# Editing a minibinder against a Capnocytophaga SCP domain-containing protein

The target is an SCP domain-containing protein from Capnocytophaga.

Target sequence: MMKKLFFLFLALLSLQCSKSQDSETTGSSSNKMLTLINQQRQKGCNCGSNYFKPVPPVKWNKTIEKVAKAHSDDMLKRNELTHYSKNGQDPGRRLTNAGYKWATWAENVAMGQQNEEEAMKSWLESPLHCANIMNAQVTEVGVARSGKYWTQLFAAPYP

Starting minibinder: MTKEEKKEMEEEILEKMIEKAEEILEENEDEDDEDGQFFGEVETDHGTYPFQTPKSGELTIIMI

Here is the predicted structure of the unmutated complex.
């Protein structure tokens, strides 16, 4: 019963978001990445052998994007693929330090993919990264690249 | 490690996280804090992996 109501609201929100964004920023890297993420979230995904049903779209967040950029910069500077900053901070601490009060978060990183489509394909082919993309508890995202390093950071604000 | 071996390892970790999250939620269904978050971890041949799961949701949150 609640799943039917939730599905109806999701469909309406998707239509509004699609109309607004399709007309404005076709060439934008952030718009392309958000579109790829929400296309997958809308369809559902098999993360390995585990099916993840469709979930609501996420919204782009500029603070999360800046945190993701800083982390990609840090990975490039240290030539290291990691979820941890130089000072040992995890993604949640990085979000807190940027003034984002989170209830939850999930992070994917990558190295070497040449564009948004390749990064998304690589993450979706990894069961753990795929599960992060299909995470039902997150509502916002920011993605950034620095050199060969990518950071895709999802979060939900604390109420 | 090969690409296939890594994918199999990640799938095992994910499946164990889902199972452990369900156990945690069943063990704590009596608690009144519906907005609460539970922390867990899974032990595998490749290490110990932490995760987080909300009490109110049917879905598992994966921290990587």
């Amino acid at each position: 019963m609640m799943k039917k109501l939730f599905f109806l609201f999701l469909a309406l929100l998707s239509l509004q978001c699609s109309k607004s964004q399709d007309s404005e920023t076709t060439g934008s890297s952030s718009n392309k990445m958000l579109t790829l993420i929400n296309q997958q979230r809308q369809k559902g995904c098999n993360c390995g052998s585990n099916y993840f049903k469709p979930v609501p779209p996420v919204k782009w967040n500029k603070t999360i994007e800046k945190v993701a950029k800083a982390h990609s910069d840090d990975m490039l500077k240290r030539n290291e693929l990691t979820h941890y900053s130089k000072n040992g901070q995890d993604p949640g601490r990085r979000l807190t330090n940027a003034g984002y009060k989170w209830a939850t978060w999930a992070e994917n990183v990558a190295m070497g993919q040449q564009n948004e489509e390749e990064a998304m394909k690589s993450w979706l082919e990894s069961p753990l990264h795929c599960a992060n993309i299909m995470n039902a508890q997150v509502t916002e995202v920011g993605v950034a690249r620095s050199g060969k390093y990518w950071t895709q950071l999802f979060a939900a604000p604390y109420p | 490690m090969t690409k296939e071996e890594k994918k199999e390892m990640e799938e095992e970790i994910l499946e164990k996280m889902i199972e452990k999250a369900e156990e945690i939620l069943e063990e704590n269904e009596d608690e009144d804090d519906e907005d609460g978050q539970f922390f867990g971890e899974v032990e595998t041949d490749h290490g110990t992996y932490p995760f987080q799961t909300p009490k109110s949701g049917e879905l598992t949150i994966i921290m990587i």

Every structure and outcome here is a computed prediction, and none is a laboratory measurement.

## Step 1: E58D

What happens when the binder's Glu58, which grazes target Lys53 from the third strand, is shortened to aspartate? Predicted affinity is about the same. Asp58 makes no lasting contact, but there was probably little to lose. The starting design remains the running best.

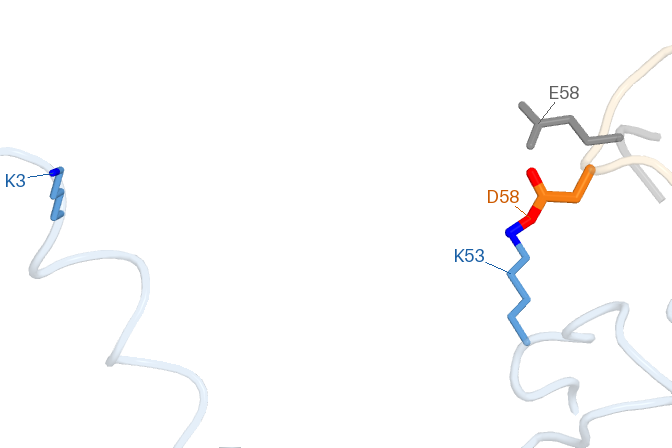
E58D near target Lys3 and Lys53, with the old side chain gray, the new one orange and target residues blue. Only one of the repeated predictions is pictured each time, with dashes for its possible hydrogen bonds; the description keeps to bonds found in a majority of the models.

## Step 2: E15M

On the binder's helix, Glu15 hydrogen-bonds to target Ser49. Can methionine stand in? The edit is predicted to be tolerated, with no gain, and is not kept. Met15 only brushes target Ser49 and Asn50, suggesting that the hydrogen bond is dispensable.

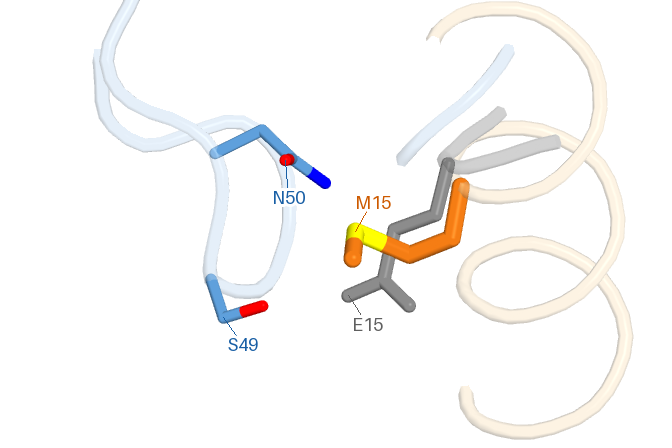
E15M beside target Ser49 and Asn50.

## Step 3: E11N/I61V

Binder Glu11 rests on target Gly48 and Ser49, hydrogen-bonding to the serine and its backbone, while Ile61 in the third strand grazes target Trp105 and Asn135. How do smaller replacements fare? Predicted affinity increases, and the pair enters the running best.

Asn11 keeps both hydrogen bonds and packs against target Gly48 and Pro127. Val61 meets target Asn132, and binder Leu14 reaches target Cys47. Shorter side chains may let the surfaces settle closer, though neither edit can take the credit alone.

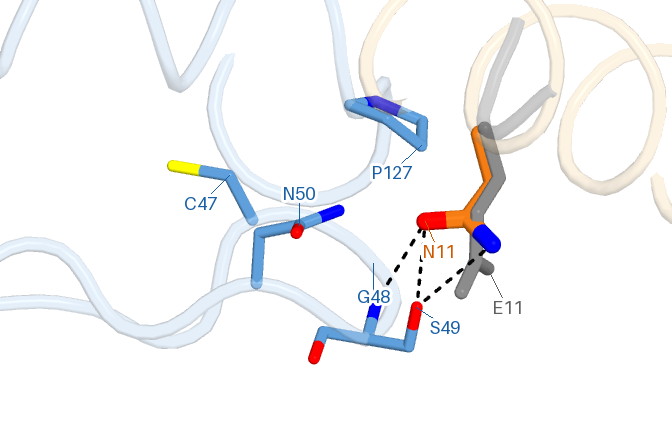
E11N with target Gly48, Ser49 and Pro127.

## Step 4: L14A/V61S

Binder Leu14 nestles among target Cys47, Phe52, Pro127, Leu128 and Ala131, and Val61 touches target Asn132. What if they become alanine and serine? The pair is predicted to be severely damaging and is dropped.

The binder can no longer be placed reliably, so its new contacts are unknown. Losing leucine's bulk from a hydrophobic patch is a likely cause, but serine may also weaken the strand.

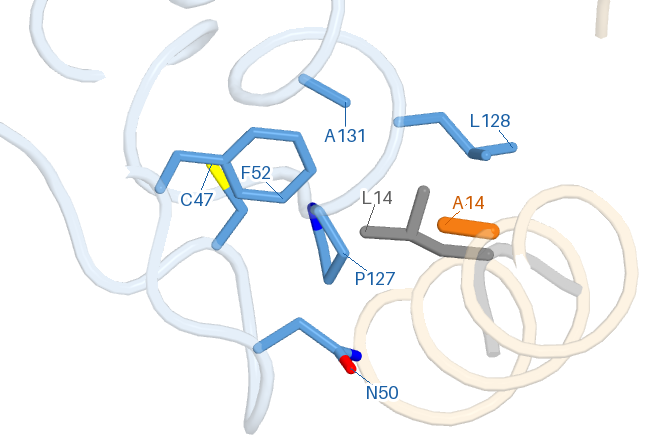
L14A, laid onto the earlier design's pose, among target Cys47, Phe52, Pro127, Leu128 and Ala131.

## Step 5: S56E

Does glutamate change anything at binder Ser56, a loop residue just within reach of target Gln137? Predicted affinity is essentially unchanged, and the running best stands. Glu56 finds no regular partner and probably faces solvent.

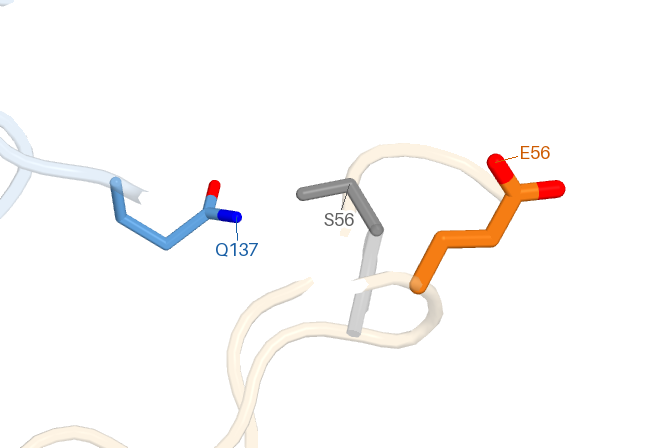
S56E near target Gln137.

## Step 6: K7R/M63K/I64P

Binder Lys7 lies against target Pro127 from the helix. In the tail, Met63 rests on target His83, which Ile64 only skims. What do arginine, lysine and proline do here? The design is predicted to bind more tightly and becomes the running best.

The pose shifts. Arg7 meets target Glu125, Lys63 packs and hydrogen-bonds with target Tyr84, and Pro64 sits against target His83, Leu128 and His129. Binder Tyr49 also reaches target Leu128, while Asn11 and Val61 each lose some packing. A better-anchored tail and a positive charge near Glu125 could both help, but their contributions cannot be separated.

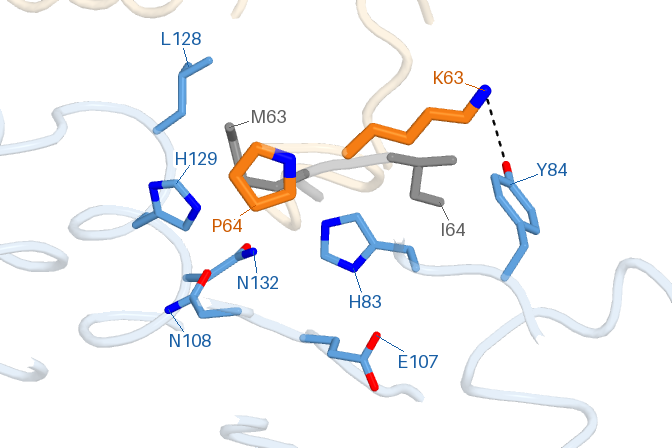
I64P and M63K near target His83, Tyr84, Leu128 and His129, with the old binder laid onto the new pose.

## Step 7: R7E/N11E

Binder Arg7 touches target Glu125, and Asn11 contacts target Gly48 and hydrogen-bonds to Ser49. Will two glutamates serve? Predicted affinity is far lower, so neither is kept.

Glu11 preserves the hydrogen bonds, but Glu7 puts a negative charge beside target Glu125. Repulsion is a plausible cause, despite a new salt bridge from binder Lys3 to Glu125. Undoing the earlier edit at position 11 may cost something too.

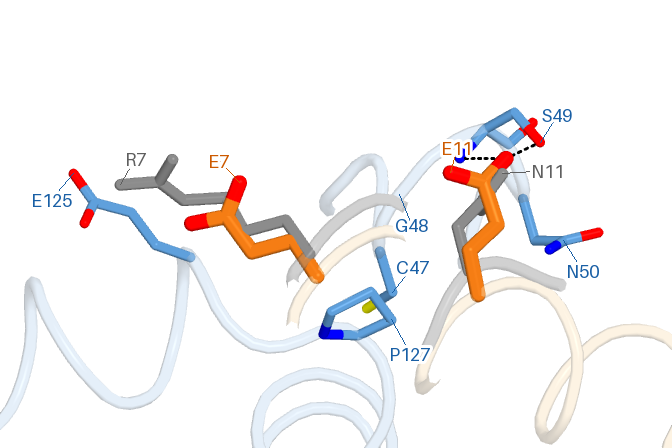
N11E and R7E near target Gly48, Ser49, Glu125 and Pro127.

## Step 8: P50E

Binder Pro50, in the second strand, has no persistent target contact. What does glutamate do there? The edit is computed to be favorable and joins the running best.

Glu50 has no lasting contact either, so direct interactions do not explain the gain. Elsewhere, binder Asn11 now packs on target Ser49 and binder Leu14 on target Ala131. Removing proline frees a backbone NH, which may steady the binder's sheet.

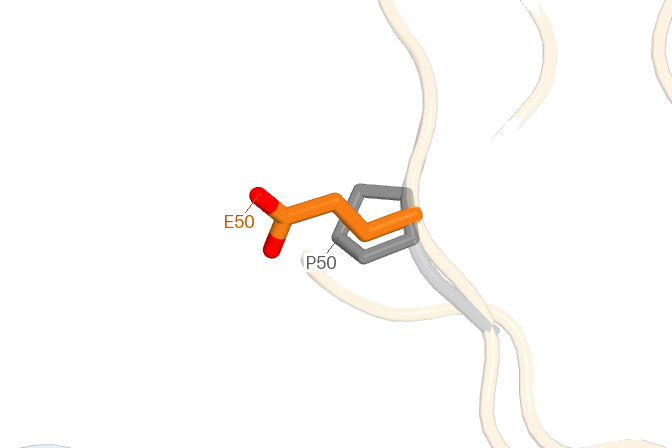
P50E, with no target residue close enough to draw.

## Step 9: I13F

Binder Ile13 leans from the helix onto target Leu128. How does an aromatic ring fare in its place? Predicted affinity decreases sharply, and isoleucine stays.

Phe13 makes no consistent target contact. Binder Asn11, Leu14 and Met17 lose packing, including Met17's against target Leu128, while the strands gain contacts. The ring may be too bulky for the helix to seat as before.

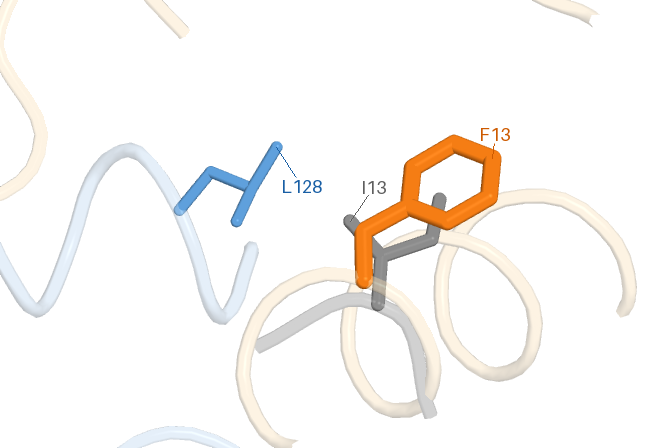
I13F beside target Leu128.

## Step 10: E15P

What if binder Glu15, still hydrogen-bonded to target Ser49, becomes proline? This is computed to be highly unfavorable and is discarded.

Pro15 only skims target Asn50, and binder Asn11 loses its packing on Ser49. Methionine gave up the same hydrogen bond at no predicted cost, so the likelier problem is proline distorting the helix.

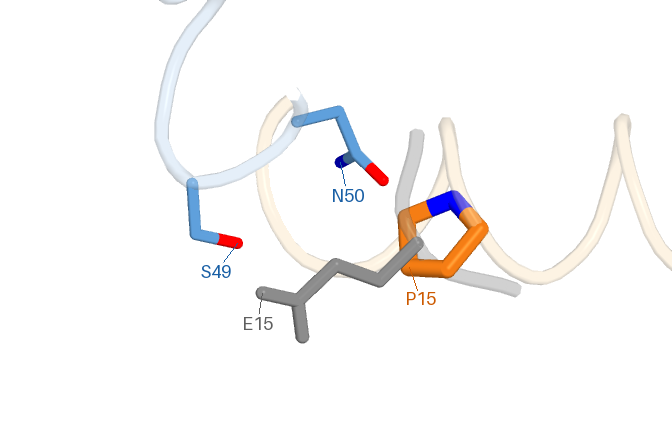
E15P beside target Ser49 and Asn50.

## Step 11: T60L

In the third strand, binder Thr60 packs against target Ala106 and hydrogen-bonds to target Asn135. Would leucine suit this spot? Predicted affinity is lower, so threonine is retained.

Leu60 touches target Thr104, Ala106 and Asn135 but lacks that hydrogen bond. Neighboring binder residues gain backbone bonds to Asn135, yet Leu14 and Pro64 lose packing. Threonine's small, polar, strand-friendly side chain probably fits better.

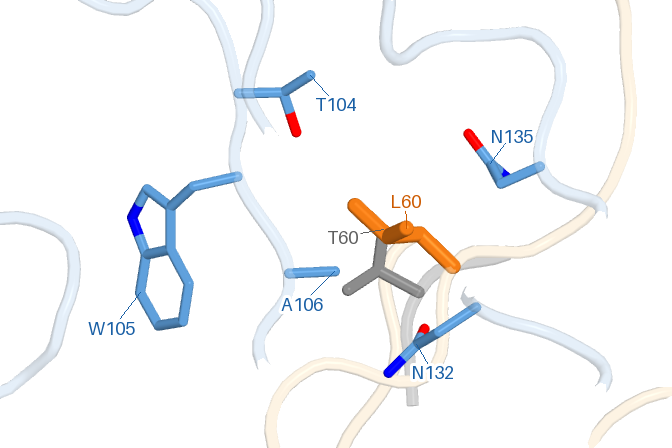
T60L among target Thr104, Ala106 and Asn135.

## Step 12: E10S

Binder Glu10 stretches from the helix along target Ser126, Pro127 and Leu128, hydrogen-bonding to Ser126. How does serine compare? The variant is predicted to bind more weakly and is set aside.

Ser10 touches Pro127 and bonds to the Leu128 backbone, but loses Ser126. It is probably too short to span this target loop.

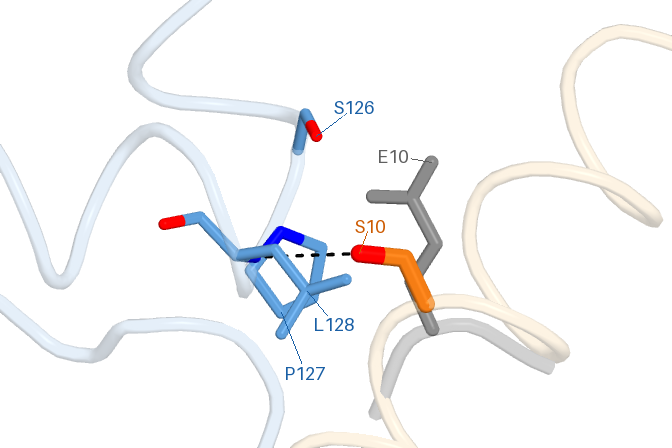
E10S beside target Ser126, Pro127 and Leu128.

## Step 13: R7Q/P64L

Binder Arg7 now bonds to the backbone of target Glu125 and rests on Pro127, while Pro64 contacts target His83, Leu128 and His129. What follows from glutamine and leucine? Predicted affinity is much lower, and the running best is unchanged.

Gln7 keeps the backbone bond but leaves Pro127, and Leu64 has no stable contact. Binder Met17 and Tyr49 also come off target Leu128. Losing the compact proline anchor may matter, as may losing arginine's charge.

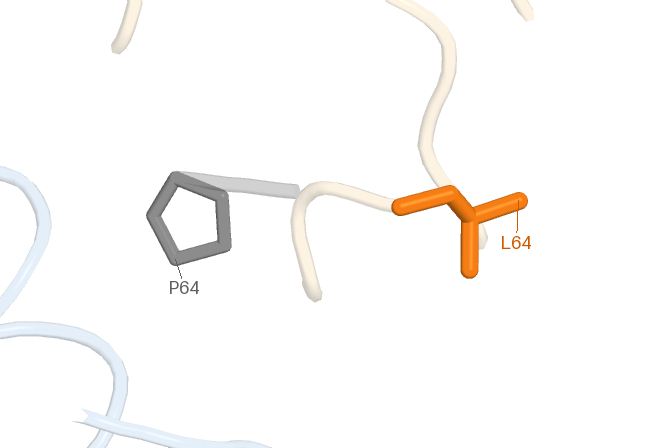
P64L, with the old binder laid onto the new pose and no target residue close enough to draw.

## Step 14: Y49R

Binder Tyr49 packs against target Leu128 from the second strand. Can arginine do the same job? The edit is predicted to be very damaging and is not carried forward. Arg49 scarcely reaches Leu128, and a flexible, charged chain likely covers leucine less well than a flat ring.

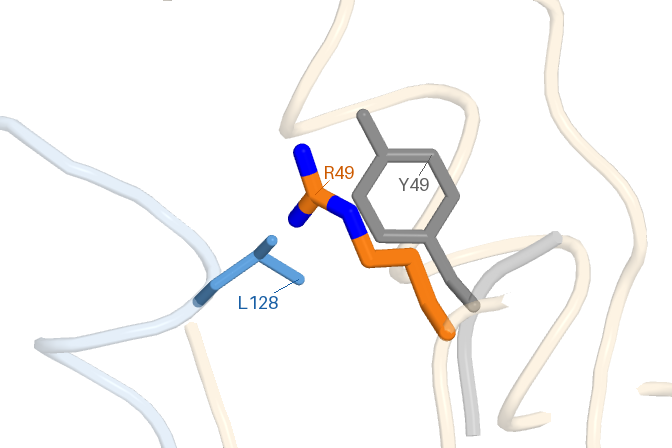
Y49R beside target Leu128.

## Step 15: I18F/P54S

Binder Ile18 meets target Asn50 from the helix, and Pro54 meets target Gln137 from the second strand. What about phenylalanine and serine? The pair is predicted to be advantageous and enters the running best.

Phe18 contacts both Asn50 and target Phe52, while Ser54 only grazes Gln137. Binder Leu14 gains packing on target Asn50 and Leu128, and Glu10 bonds to the Leu128 backbone. Aromatic packing is an appealing explanation, but removing another strand proline could also contribute.

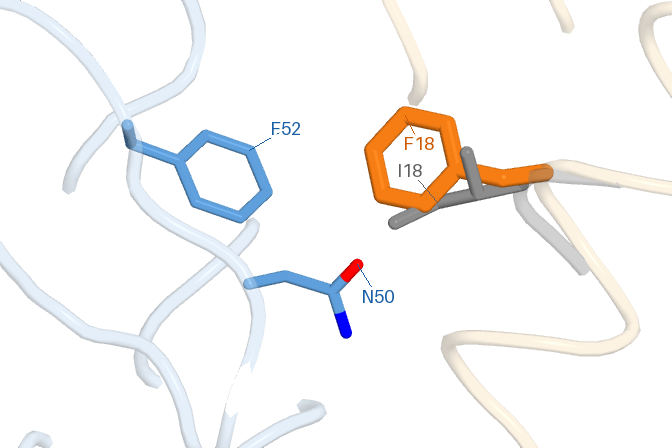
I18F beside target Asn50 and Phe52.

## Step 16: E10D/K63R

Binder Glu10 hydrogen-bonds to target Ser126 and the Leu128 backbone. Lys63 lies against target His83 and Tyr84, bonding to the tyrosine. How do replacements of the same charge fare? Predicted affinity decreases, and both are dropped.

Arg63 keeps lysine's contacts, whereas Asp10 loses both hydrogen bonds and only packs on Pro127 and Leu128. As with serine, insufficient reach at position 10 seems likely, though arginine's effect is not isolated.

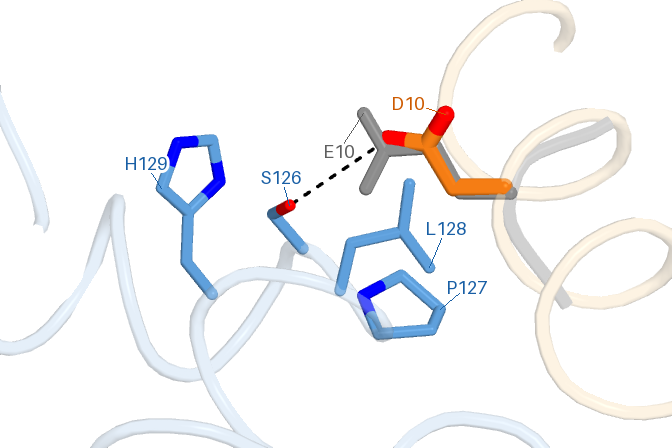
E10D beside target Ser126, Pro127, Leu128 and His129.

## Step 17: Q37L

From a binder loop, Gln37 hydrogen-bonds to target Gln137. What does leucine offer instead? The edit is computed to be unfavorable, so glutamine stays.

Leu37 only brushes target Ala103, Thr104 and Gln137, and binder Lys63 loses its bond to target Tyr84. Such light contact probably cannot replace a polar pairing.

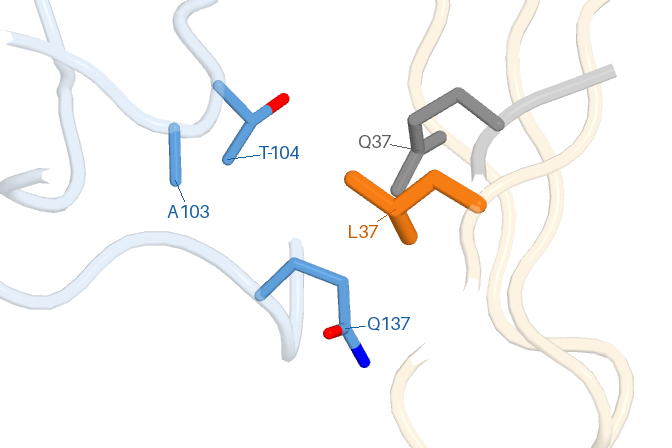
Q37L near target Ala103, Thr104 and Gln137.

## Step 18: D35Y/S56E

Binder loop residues Asp35 and Ser56 have no regular target partners. Do tyrosine and glutamate make a difference? Predicted affinity is about the same, and the pair is not kept. Tyr35 reaches target Pro159 while Glu56 stays unengaged, suggesting that this peripheral contact adds little.

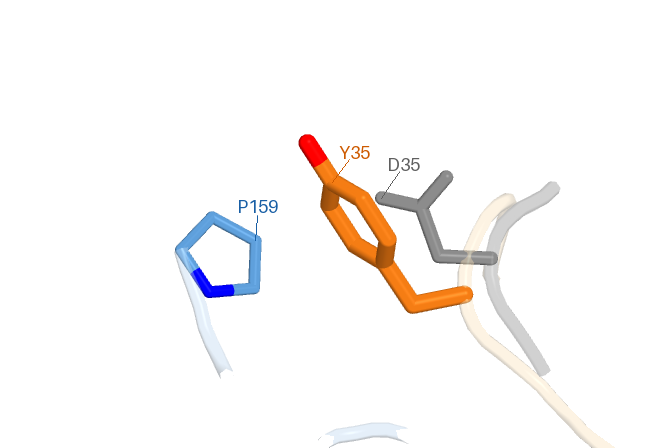
D35Y near target Pro159.

## What this target wants from a binder

The best design overall comes from step 15 and carries K7R/E11N/I18F/P50E/P54S/I61V/M63K/I64P. Its predicted affinity is far higher than at the start, and its interface is modelled with confidence.

Final minibinder: MTKEEKREMENEILEKMFEKAEEILEENEDEDDEDGQFFGEVETDHGTYEFQTSKSGELTVIKP

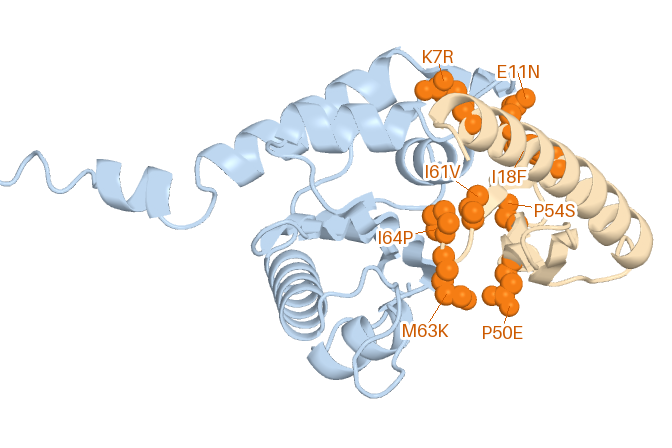
The final complex, with the target pale blue, the binder pale orange and side chains that differ from the start as orange spheres.

The predictions favor hydrophobic cover around target Pro127 and Leu128, supplied by binder Ile13, Leu14 and Tyr49, with Phe18 extending it to target Phe52. Around this patch they favor polar residues of suitable reach on the binder: arginine at 7 near target Glu125, glutamate at 10 for target Ser126 and asparagine at 11 for target Ser49.

Beyond the helix, they favor binder Gln37 and Thr60 hydrogen-bonding to target Gln137 and Asn135, and Val61 in a strand whose backbone bonds to the target. In the tail, they favor Lys63 at target Tyr84 and Pro64 beside target His83 and His129. The preferences at binder positions 7, 11, 14, 18, 61, 63 and 64 are less certain because they rest on combined edits.

On the binder, the predictions argue against proline at 15 or 50, a bulky ring at 13, arginine at 49, short side chains at 10 and leucine in place of the hydrogen bonders at 37 and 60. More tentatively, they also disfavor shrinking Leu14 or placing a negative charge beside target Glu125.